# Reshaping a two-helix minibinder against an HNH domain protein

The target is an HNH domain-containing protein from Arcobacteraceae, possibly shown as a single domain. The binder is a minibinder of 66 residues.

Target sequence: MIKKIKSLFSKSDDLEKYEIFVNLLKNYLENYYPKILFDFSNKNRLQKEFNLDLQKSFLIESLIKQFIEFDYKKITQNSVKRELTWEGYGLNSTPNKKVPNDFIRRKELVFYRDKSTCNRCGTVMERLSQASFCFVQEIEDGGGYNIENIILLCSSCNQIVNNFKENYNEMELIFRDKLYEFIS

Starting binder sequence: DIIPLLIDLIAKLFKRIKRIKKKMKELRKNGGGDSEEFKKLKKKYRKMRKELKEALKALIKAIKKS

Predicted complex (target, then binder):
């Protein structure tokens, strides 16, 4: 009798812990990756077996897949007020294969323009050294160094947008660790 | 049918375990085998091998029911 009652309490307690786990995941993802709408429809897919550790693993892998596969399209970025630019900005914005002398300053302006926020996932970066940048139109294809052609991305989103698949294993493991660290 | 879902999960967990094992090897090569980073990786490795074992058990059970 006591073993059976303890077992029933254990299952109810586990389901309650799982619902807390799902809610913490939702809150974390909404706060840190607000530009991606994550789908939690699979949260109970394996629940018939009452193996909540497997269900956690399945949900986490589904969220990793959604982060990687979120479709992002490169579009022309916003301009800034002319007074925020400088002498030679226009001349040095034309395409050539040599990076302009003021490129670091352009990166700083893009970082300011976009409020330190990744344009794909919405994560906020604390400093410029954490940021990545990619071109809407590649320089070799006639793109310029004007800031409307420069997309601010976090490191993970830059790798995804550029299809650097050799880095995906490490990036996915880091993302997985972040999800588990904040909810366990 | 849960069999394809379990196969996919097993493949992903195996991929993660292989990556952790590679990181542990690299850290050990660089003299970090007694570091806190290595201890964390080893704990993670063991936890994920448990996840893989549970997924394999679930797959075998599902196959027997079909």
């Amino acid at each position: 009798m006591i073993k059976k009652i303890k077992s029933l309490f254990s299952k109810s307690d586990d389901l309650e812990k799982y619902e807390i786990f799902v809610n913490l995941l939702k809150n974390y993802l909404e706060n840190y990756y607000p530009k991606i709408l994550f789908d939690f429809s699979n949260k109970n897919r394996l629940q018939k077996e009452f193996n909540l550790d497997l269900q956690k693993s399945f949900l986490i892998e589904s969220l990793i897949k959604q982060f990687i596969e979120f479709d992002y399209k490169k579009i022309t970025q916003n301009s800034v007020k002319r007074e925020l630019t400088w002498e030679g900005y226009g001349l040095n914005s034309t395409p050539n294969k040599k990076v302009p002398n003021d490129f670091i300053r352009r990166k700083e302006l893009v970082f300011y323009r976009d409020k330190s926020t990744c344009n794909r996932c919405g994560t906020v970066m604390e400093r410029l050294s954490q940021a990545s940048f990619c071109f809407v139109q590649e320089i070799e294809d006639g793109g310029g160094y004007n800031i409307e052609n420069i997309i601010l991305l976090c490191s993970s989103c830059n790798q995804i947008v550029n299809n650097f698949k050799e880095n995906y294993n490490e990036m996915e493991l880091i993302f997985r660790d972040k999800l588990y660290e904040f909810i366990s | 049918d849960i069999i394809p879902l379990l196969i996919d999960l097993i493949a992903k967990l195996f991929k993660r375990i292989k990556r952790i094992k590679k990181k542990m090897k690299e850290l050990r090569k660089n003299g970090g085998g007694d570091s806190e980073e290595f201890k964390k990786l080893k704990k993670k490795y063991r936890k994920m091998r448990k996840e893989l074992k549970e997924a394999l058990k679930a797959l075998i059970k599902a196959i027997k029911k079909s």

These structures and binding calls come out of structure prediction; nothing here has been measured.

## The site

The target's surface is mostly helical and mixes greasy and charged patches. F50, F58, L46 and L54 lie toward one end and L173 toward the other. Acidic residues E61, E170, E172 and D177 are spread among them, with basic R176 close by.

The starting binder lays two helices here. On helix 1, I2, L5 and L9 cover L46, R45, S57 and F58, while K15, R16, R19 and K23 pair with the target's acids. On helix 2, K44 pairs with D177, M48 rests on R176, and E51 bonds to both S57 and R176.

## R19L

The first change is in the second half of helix 1. The binder's R19 lies against N169, E170 and L173 and forms a salt bridge with E170.

It is through R19L that the binder is modified, and its predicted affinity for the target rises sharply. The variant becomes the current lead. L19 keeps N169 and L173 but gives up E170, which K23 still pairs with. A likely reason is that leucine suits greasy L173 better than a charged arginine does, by enough to outweigh the lost salt bridge.

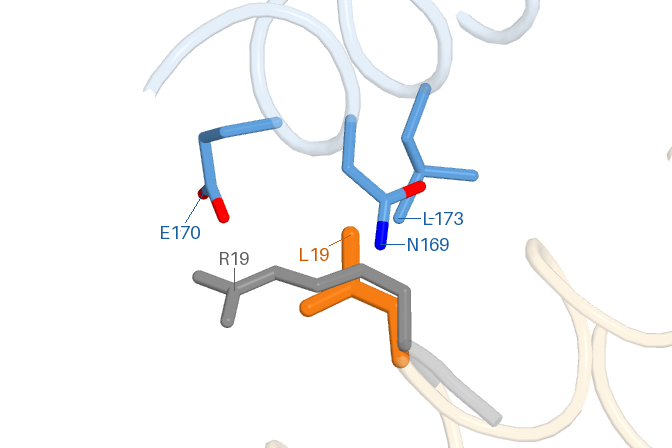
Close-up of R19L, with the old side chain gray, the new one orange, and target residues N169, E170 and L173 blue. These views use one predicted model apiece and draw its polar contacts as dashes; some don't hold up in repeat predictions, and the text doesn't count them.

## K61Y

K61 sits near the end of the binder's helix 2, where it makes only slight contact with the target's E49.

The complex between the target and the K61Y variant is predicted to bind about as tightly as the current lead, which stays in place. Y61 does reach more of the target, resting on E49 and F50. The extra contact perhaps adds little because this is the edge of the interface.

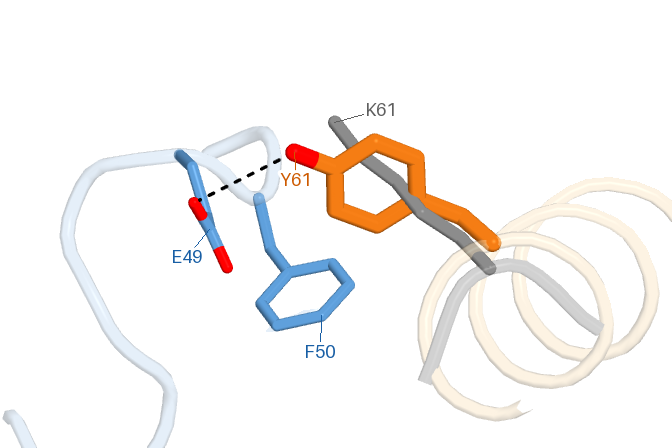
Close-up of K61Y beside target residues E49 and F50.

## L5M and K12I

Two changes arrive together on helix 1. L5 covers the target's R45 and F58. K12 lies along E61, but also near K65, another positive charge.

So here's the deal with the L5M and K12I variant: it is predicted to bind the target better, and it becomes the current lead. M5 now touches F50 and F58, and I12 stays on E61 without a charge facing K65. Flexible methionine may adapt well to the two phenylalanines, and losing the repulsion at K65 may help too. The pair was not split, so neither change can claim the gain.

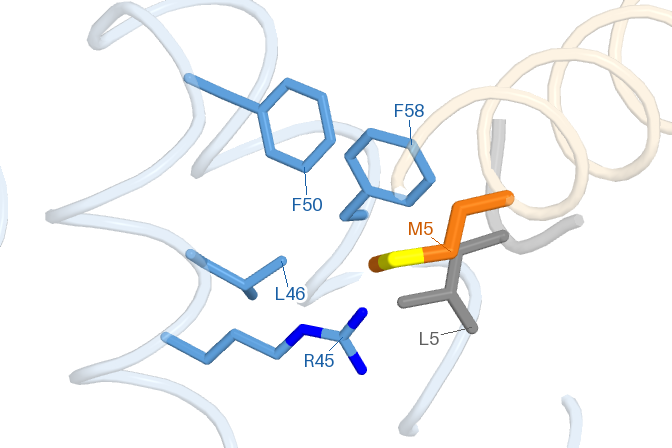
Close-up of L5M with target residues R45, L46, F50 and F58.

## L6V and I20F

Both changes swap one greasy residue for another on helix 1. L6 touches the target's F50 and F58; I20 rests on L173.

Annotation for L6V with I20F: affinity-reducing, by prediction. The current lead stands. V6 keeps F50 but loses F58, while F20 still covers L173. Nearby, M5 trades F50 for L46. Valine's shorter side chain may leave F58 less well covered, though the effect of I20F can't be separated out.

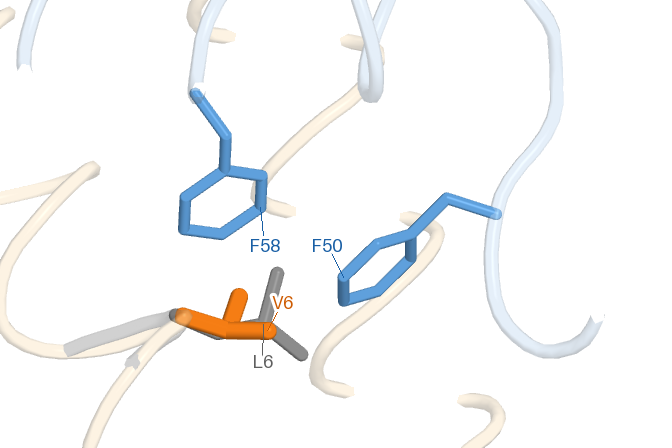
Close-up of L6V with target residues F50 and F58.

## R16N and E51R

This variant alters a charged residue on each helix. R16 forms salt bridges with the target's E61 and E172, despite having R176 nearby. E51 hydrogen-bonds to S57 and forms a salt bridge with R176.

After R16N and E51R, the binder likely binds far more loosely, so the current lead is kept. The predicted pose shifts: N16 touches only R176, and R51 lies against Y180 and I183. All the salt bridges at both positions are gone, the probable reason for the drop, but how much each change contributes is unclear.

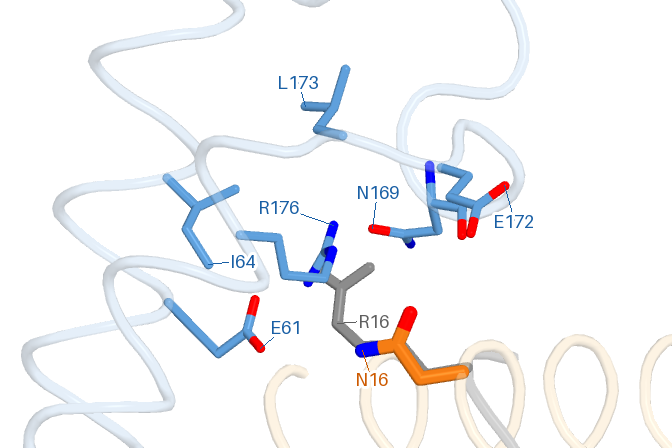
Close-up of R16N with target residues E61, I64, N169, E172, L173 and R176.

## M48L and E51I

Here two neighbors on helix 2 become purely greasy. M48 rests on the target's R176, the same residue that E51 pairs with while also bonding to S57.

Honestly, the M48L and E51I mutant looks like a large step backward in the predictions, and the current lead remains. The pose shifts again. L48 moves to Y180, I51 makes only marginal contacts, and on helix 1 K15 loses both N169 and its salt bridge with E172. Isoleucine can't replace the charge pairing or hydrogen bond of E51, which probably matters here, though M48L may contribute.

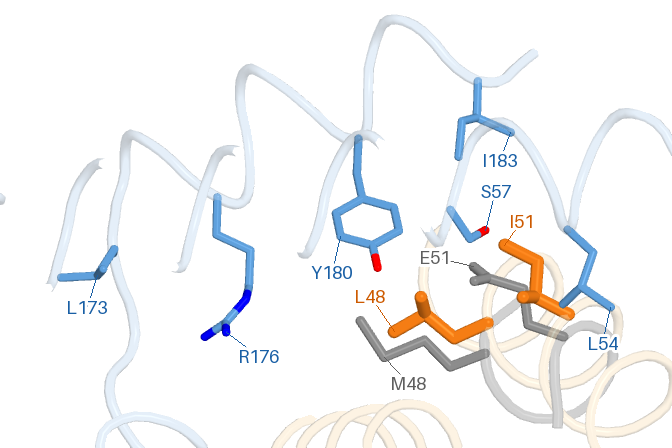
Close-up of M48L and E51I with target residues L54, S57, L173, R176, Y180 and I183.

## M5E

The next change puts a negative charge at position 5 of helix 1, where M5 touches the target's F50 and F58.

It is through M5E that the binder is modified, and its predicted affinity for the target falls. The current lead carries on. E5 keeps F58 but loses F50, and neighboring I2 lets go of E49. A charged side chain is probably a poor partner for these aromatic rings.

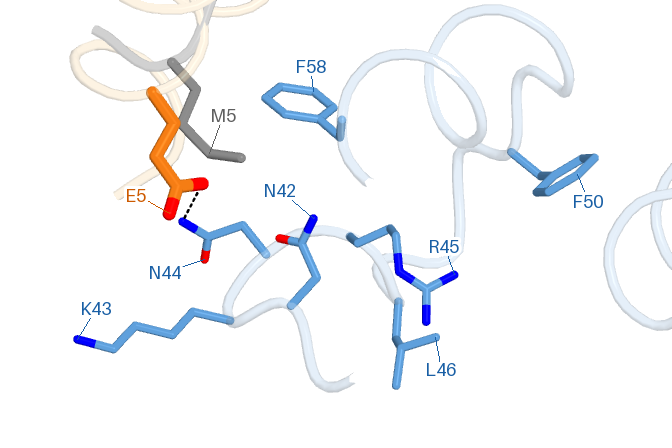
Close-up of M5E with target residues N42, K43, N44, R45, L46, F50 and F58.

## L19G and M48Q

L19, on helix 1, covers the target's N169 and L173. M48, on helix 2, rests on R176. This variant changes both.

The complex between the target and the L19G and M48Q variant is predicted to bind much less tightly than the current lead, which is retained. G19 only grazes N169, Q48 makes just passing contacts, and K15 loses N169 and E172. Glycine has no side chain to cover L173 and tends to loosen a helix, a plausible cause, but M48Q could share the blame.

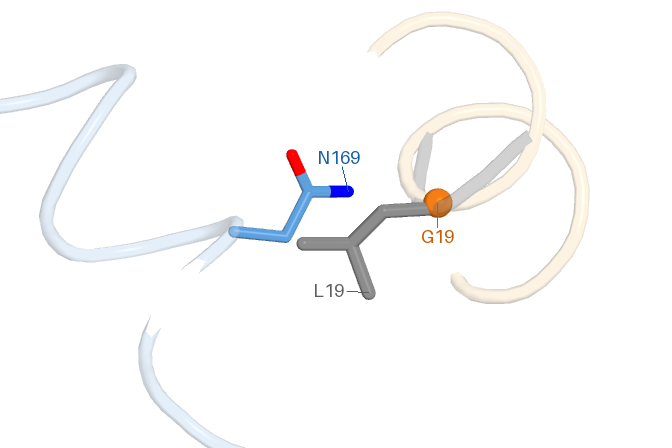
Close-up of L19G with target residue N169, the old binder laid onto the new pose.

## M5F and L9A

Two greasy positions on helix 1 change at once. M5 touches the target's F50 and F58, and L9 covers S57 and F58.

So here's the deal with the M5F and L9A variant: it is predicted to bind the target much worse, and the current lead is unchanged. F5 lies on L46 and F58 but no longer on F50, while A9 keeps only F58. Alanine's small side chain probably leaves a gap beside S57. This variant alone can't show how much of the loss comes from F5.

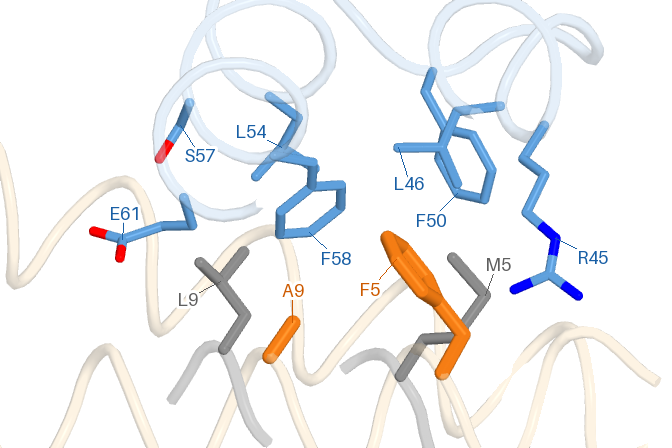
Close-up of M5F and L9A with target residues R45, L46, F50, L54, S57, F58 and E61.

## M5F

Now the position 5 change stands alone, with L9 intact. As before, M5 starts out on the target's F50 and F58.

Annotation for M5F: strongly affinity-reducing, again as a prediction, and the current lead holds. F5 touches R45 and F58, and L6 loses both F50 and F58. The stiff, bulky ring may crowd its surroundings where flexible methionine fits. So M5F is costly without L9A, though what L9A adds remains unknown.

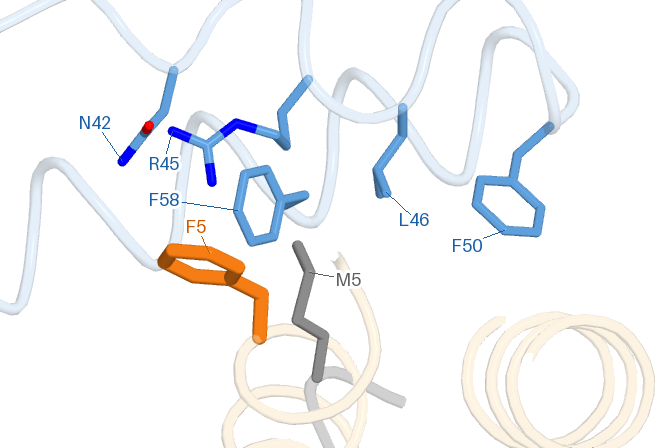
Close-up of M5F with target residues N42, R45, L46, F50 and F58.

## R16E

This change reverses the charge at position 16 of helix 1. R16 forms salt bridges with the target's E61 and E172 and sits near R176.

After R16E, the binder likely binds far more loosely, and the current lead is kept. E16 gains a salt bridge with R176 but now faces E61 and E172 with the same charge. Repulsion from those two acids probably outweighs the one new attraction.

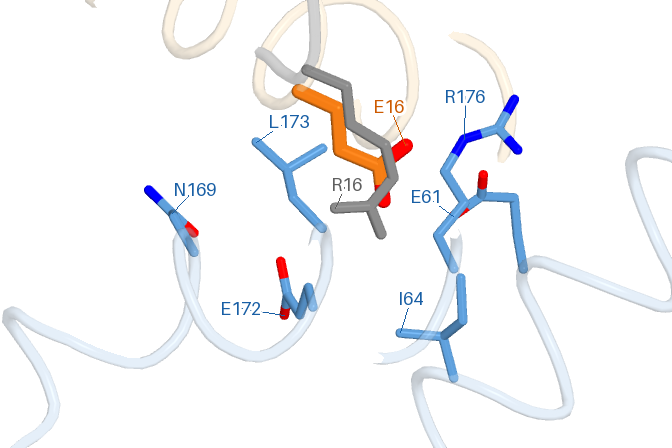
Close-up of R16E with target residues E61, I64, N169, E172, L173 and R176.

## L9I and K47S

L9, on helix 1, covers the target's S57 and F58. K47, on helix 2, lies against Y180, with its charge close to that of R176.

Honestly, the L9I and K47S mutant looks like a step backward by prediction, so the current lead stays. I9 keeps its partners and adds E61, while S47 has no steady contact with the target. The loss of Y180 from short serine's reach is one possible reason, but M5 also slips off F50, and the two changes are not separated.

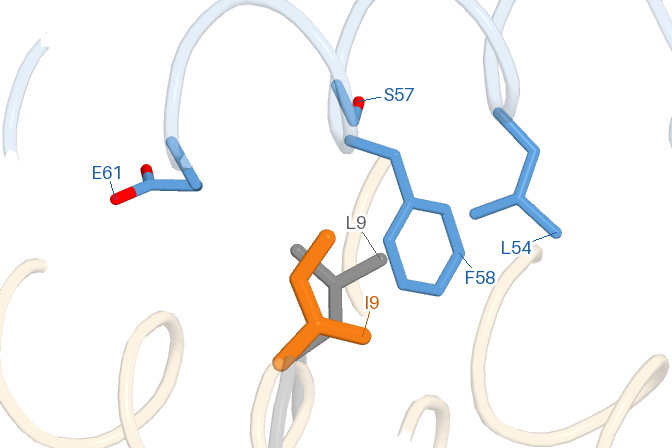
Close-up of L9I with target residues L54, S57, F58 and E61.

## E51R

Position 51 of helix 2 changes again, this time alone. E51 hydrogen-bonds to the target's S57 and forms a salt bridge with R176.

It is through E51R that the binder is modified, and its predicted affinity for the target falls steeply. The current lead remains. R51 rests on I183, both original bonds vanish, and the pose shifts, costing K15 its salt bridge with E172. Placing a positive charge where a negative one paired with R176 likely drives this.

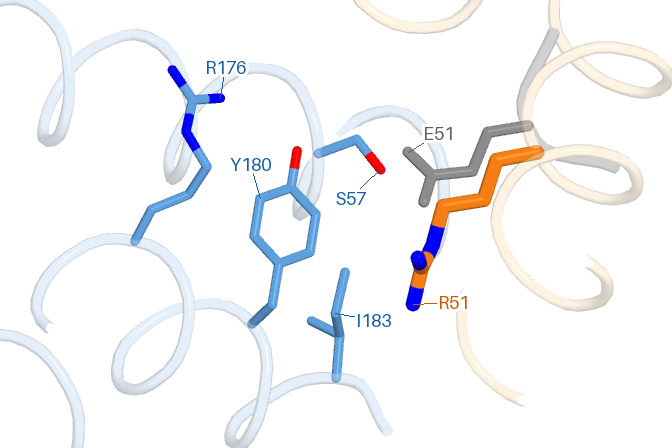
Close-up of E51R with target residues S57, R176, Y180 and I183.

## K64A

K64 lies near the end of the binder's helix 2 and has no steady contact with the target.

The complex between the target and the K64A variant is predicted to bind about as tightly as the current lead, which is not replaced. A64 makes no steady contact either, so the change has little to act on.

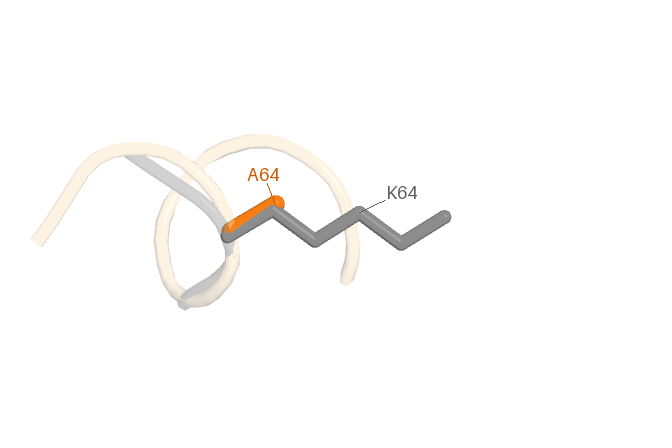
Close-up of K64A, with no target residue close enough to be drawn.

## K47R

The last change swaps one positive residue for another on helix 2. K47 lies against the target's Y180, with R176 nearby.

So here's the deal with the K47R variant: it is predicted to bind the target worse, and the current lead is not displaced. R47 has no steady contact with the target. Losing Y180 may account for the drop, though moving away from R176's like charge should have helped, so the contacts explain this only in part.

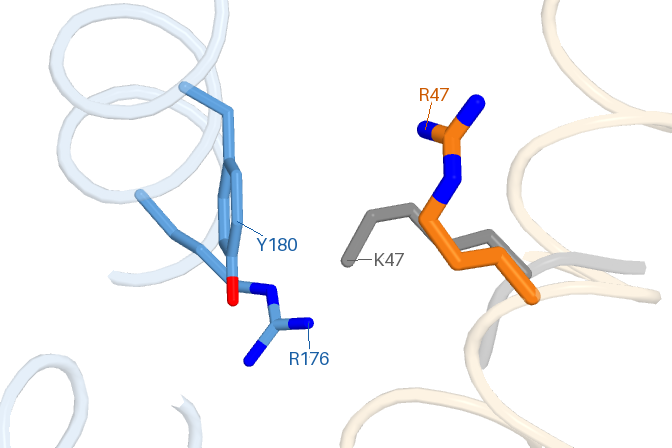
Close-up of K47R with target residues R176 and Y180.

## The final design

The best design overall is the starting binder with R19L, L5M and K12I, predicted to bind far better than the start.

Final binder sequence: DIIPMLIDLIAILFKRIKLIKKKMKELRKNGGGDSEEFKKLKKKYRKMRKELKEALKALIKAIKKS

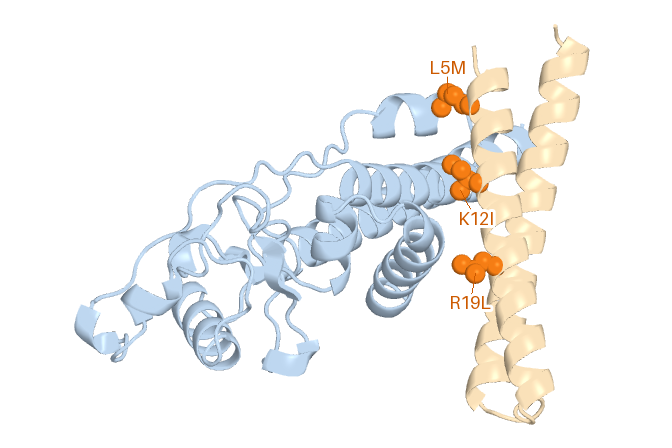
The whole final complex, with the target pale blue, the binder pale orange, and the side chains that differ from the start as orange spheres.

## What this target wants from a binder

The predictions favor a greasy stripe on helix 1 with charged residues placed to match the target's. Near F50 and F58, position 5 does best with flexible, uncharged methionine; glutamate and phenylalanine both cost affinity there. Leucines at 6 and 9 are worth keeping, though their replacements were only tried alongside other changes. At position 19, leucine suits L173 better than arginine does, and the glycine variant, which also changed M48, fares badly. Isoleucine at 12 is part of a winning pair, its own share unknown.

Charge matters most at two positions. Position 16 wants a positive side chain for E61 and E172, and position 51 wants a glutamate for S57 and R176. Reversing either charge alone is predicted to be very costly. Lysine at 47 looks better than arginine, for reasons that are only partly clear. Positions 61 and 64, at the edge, tolerate the changes tried, so they offer room for adjustment but little sign of gain.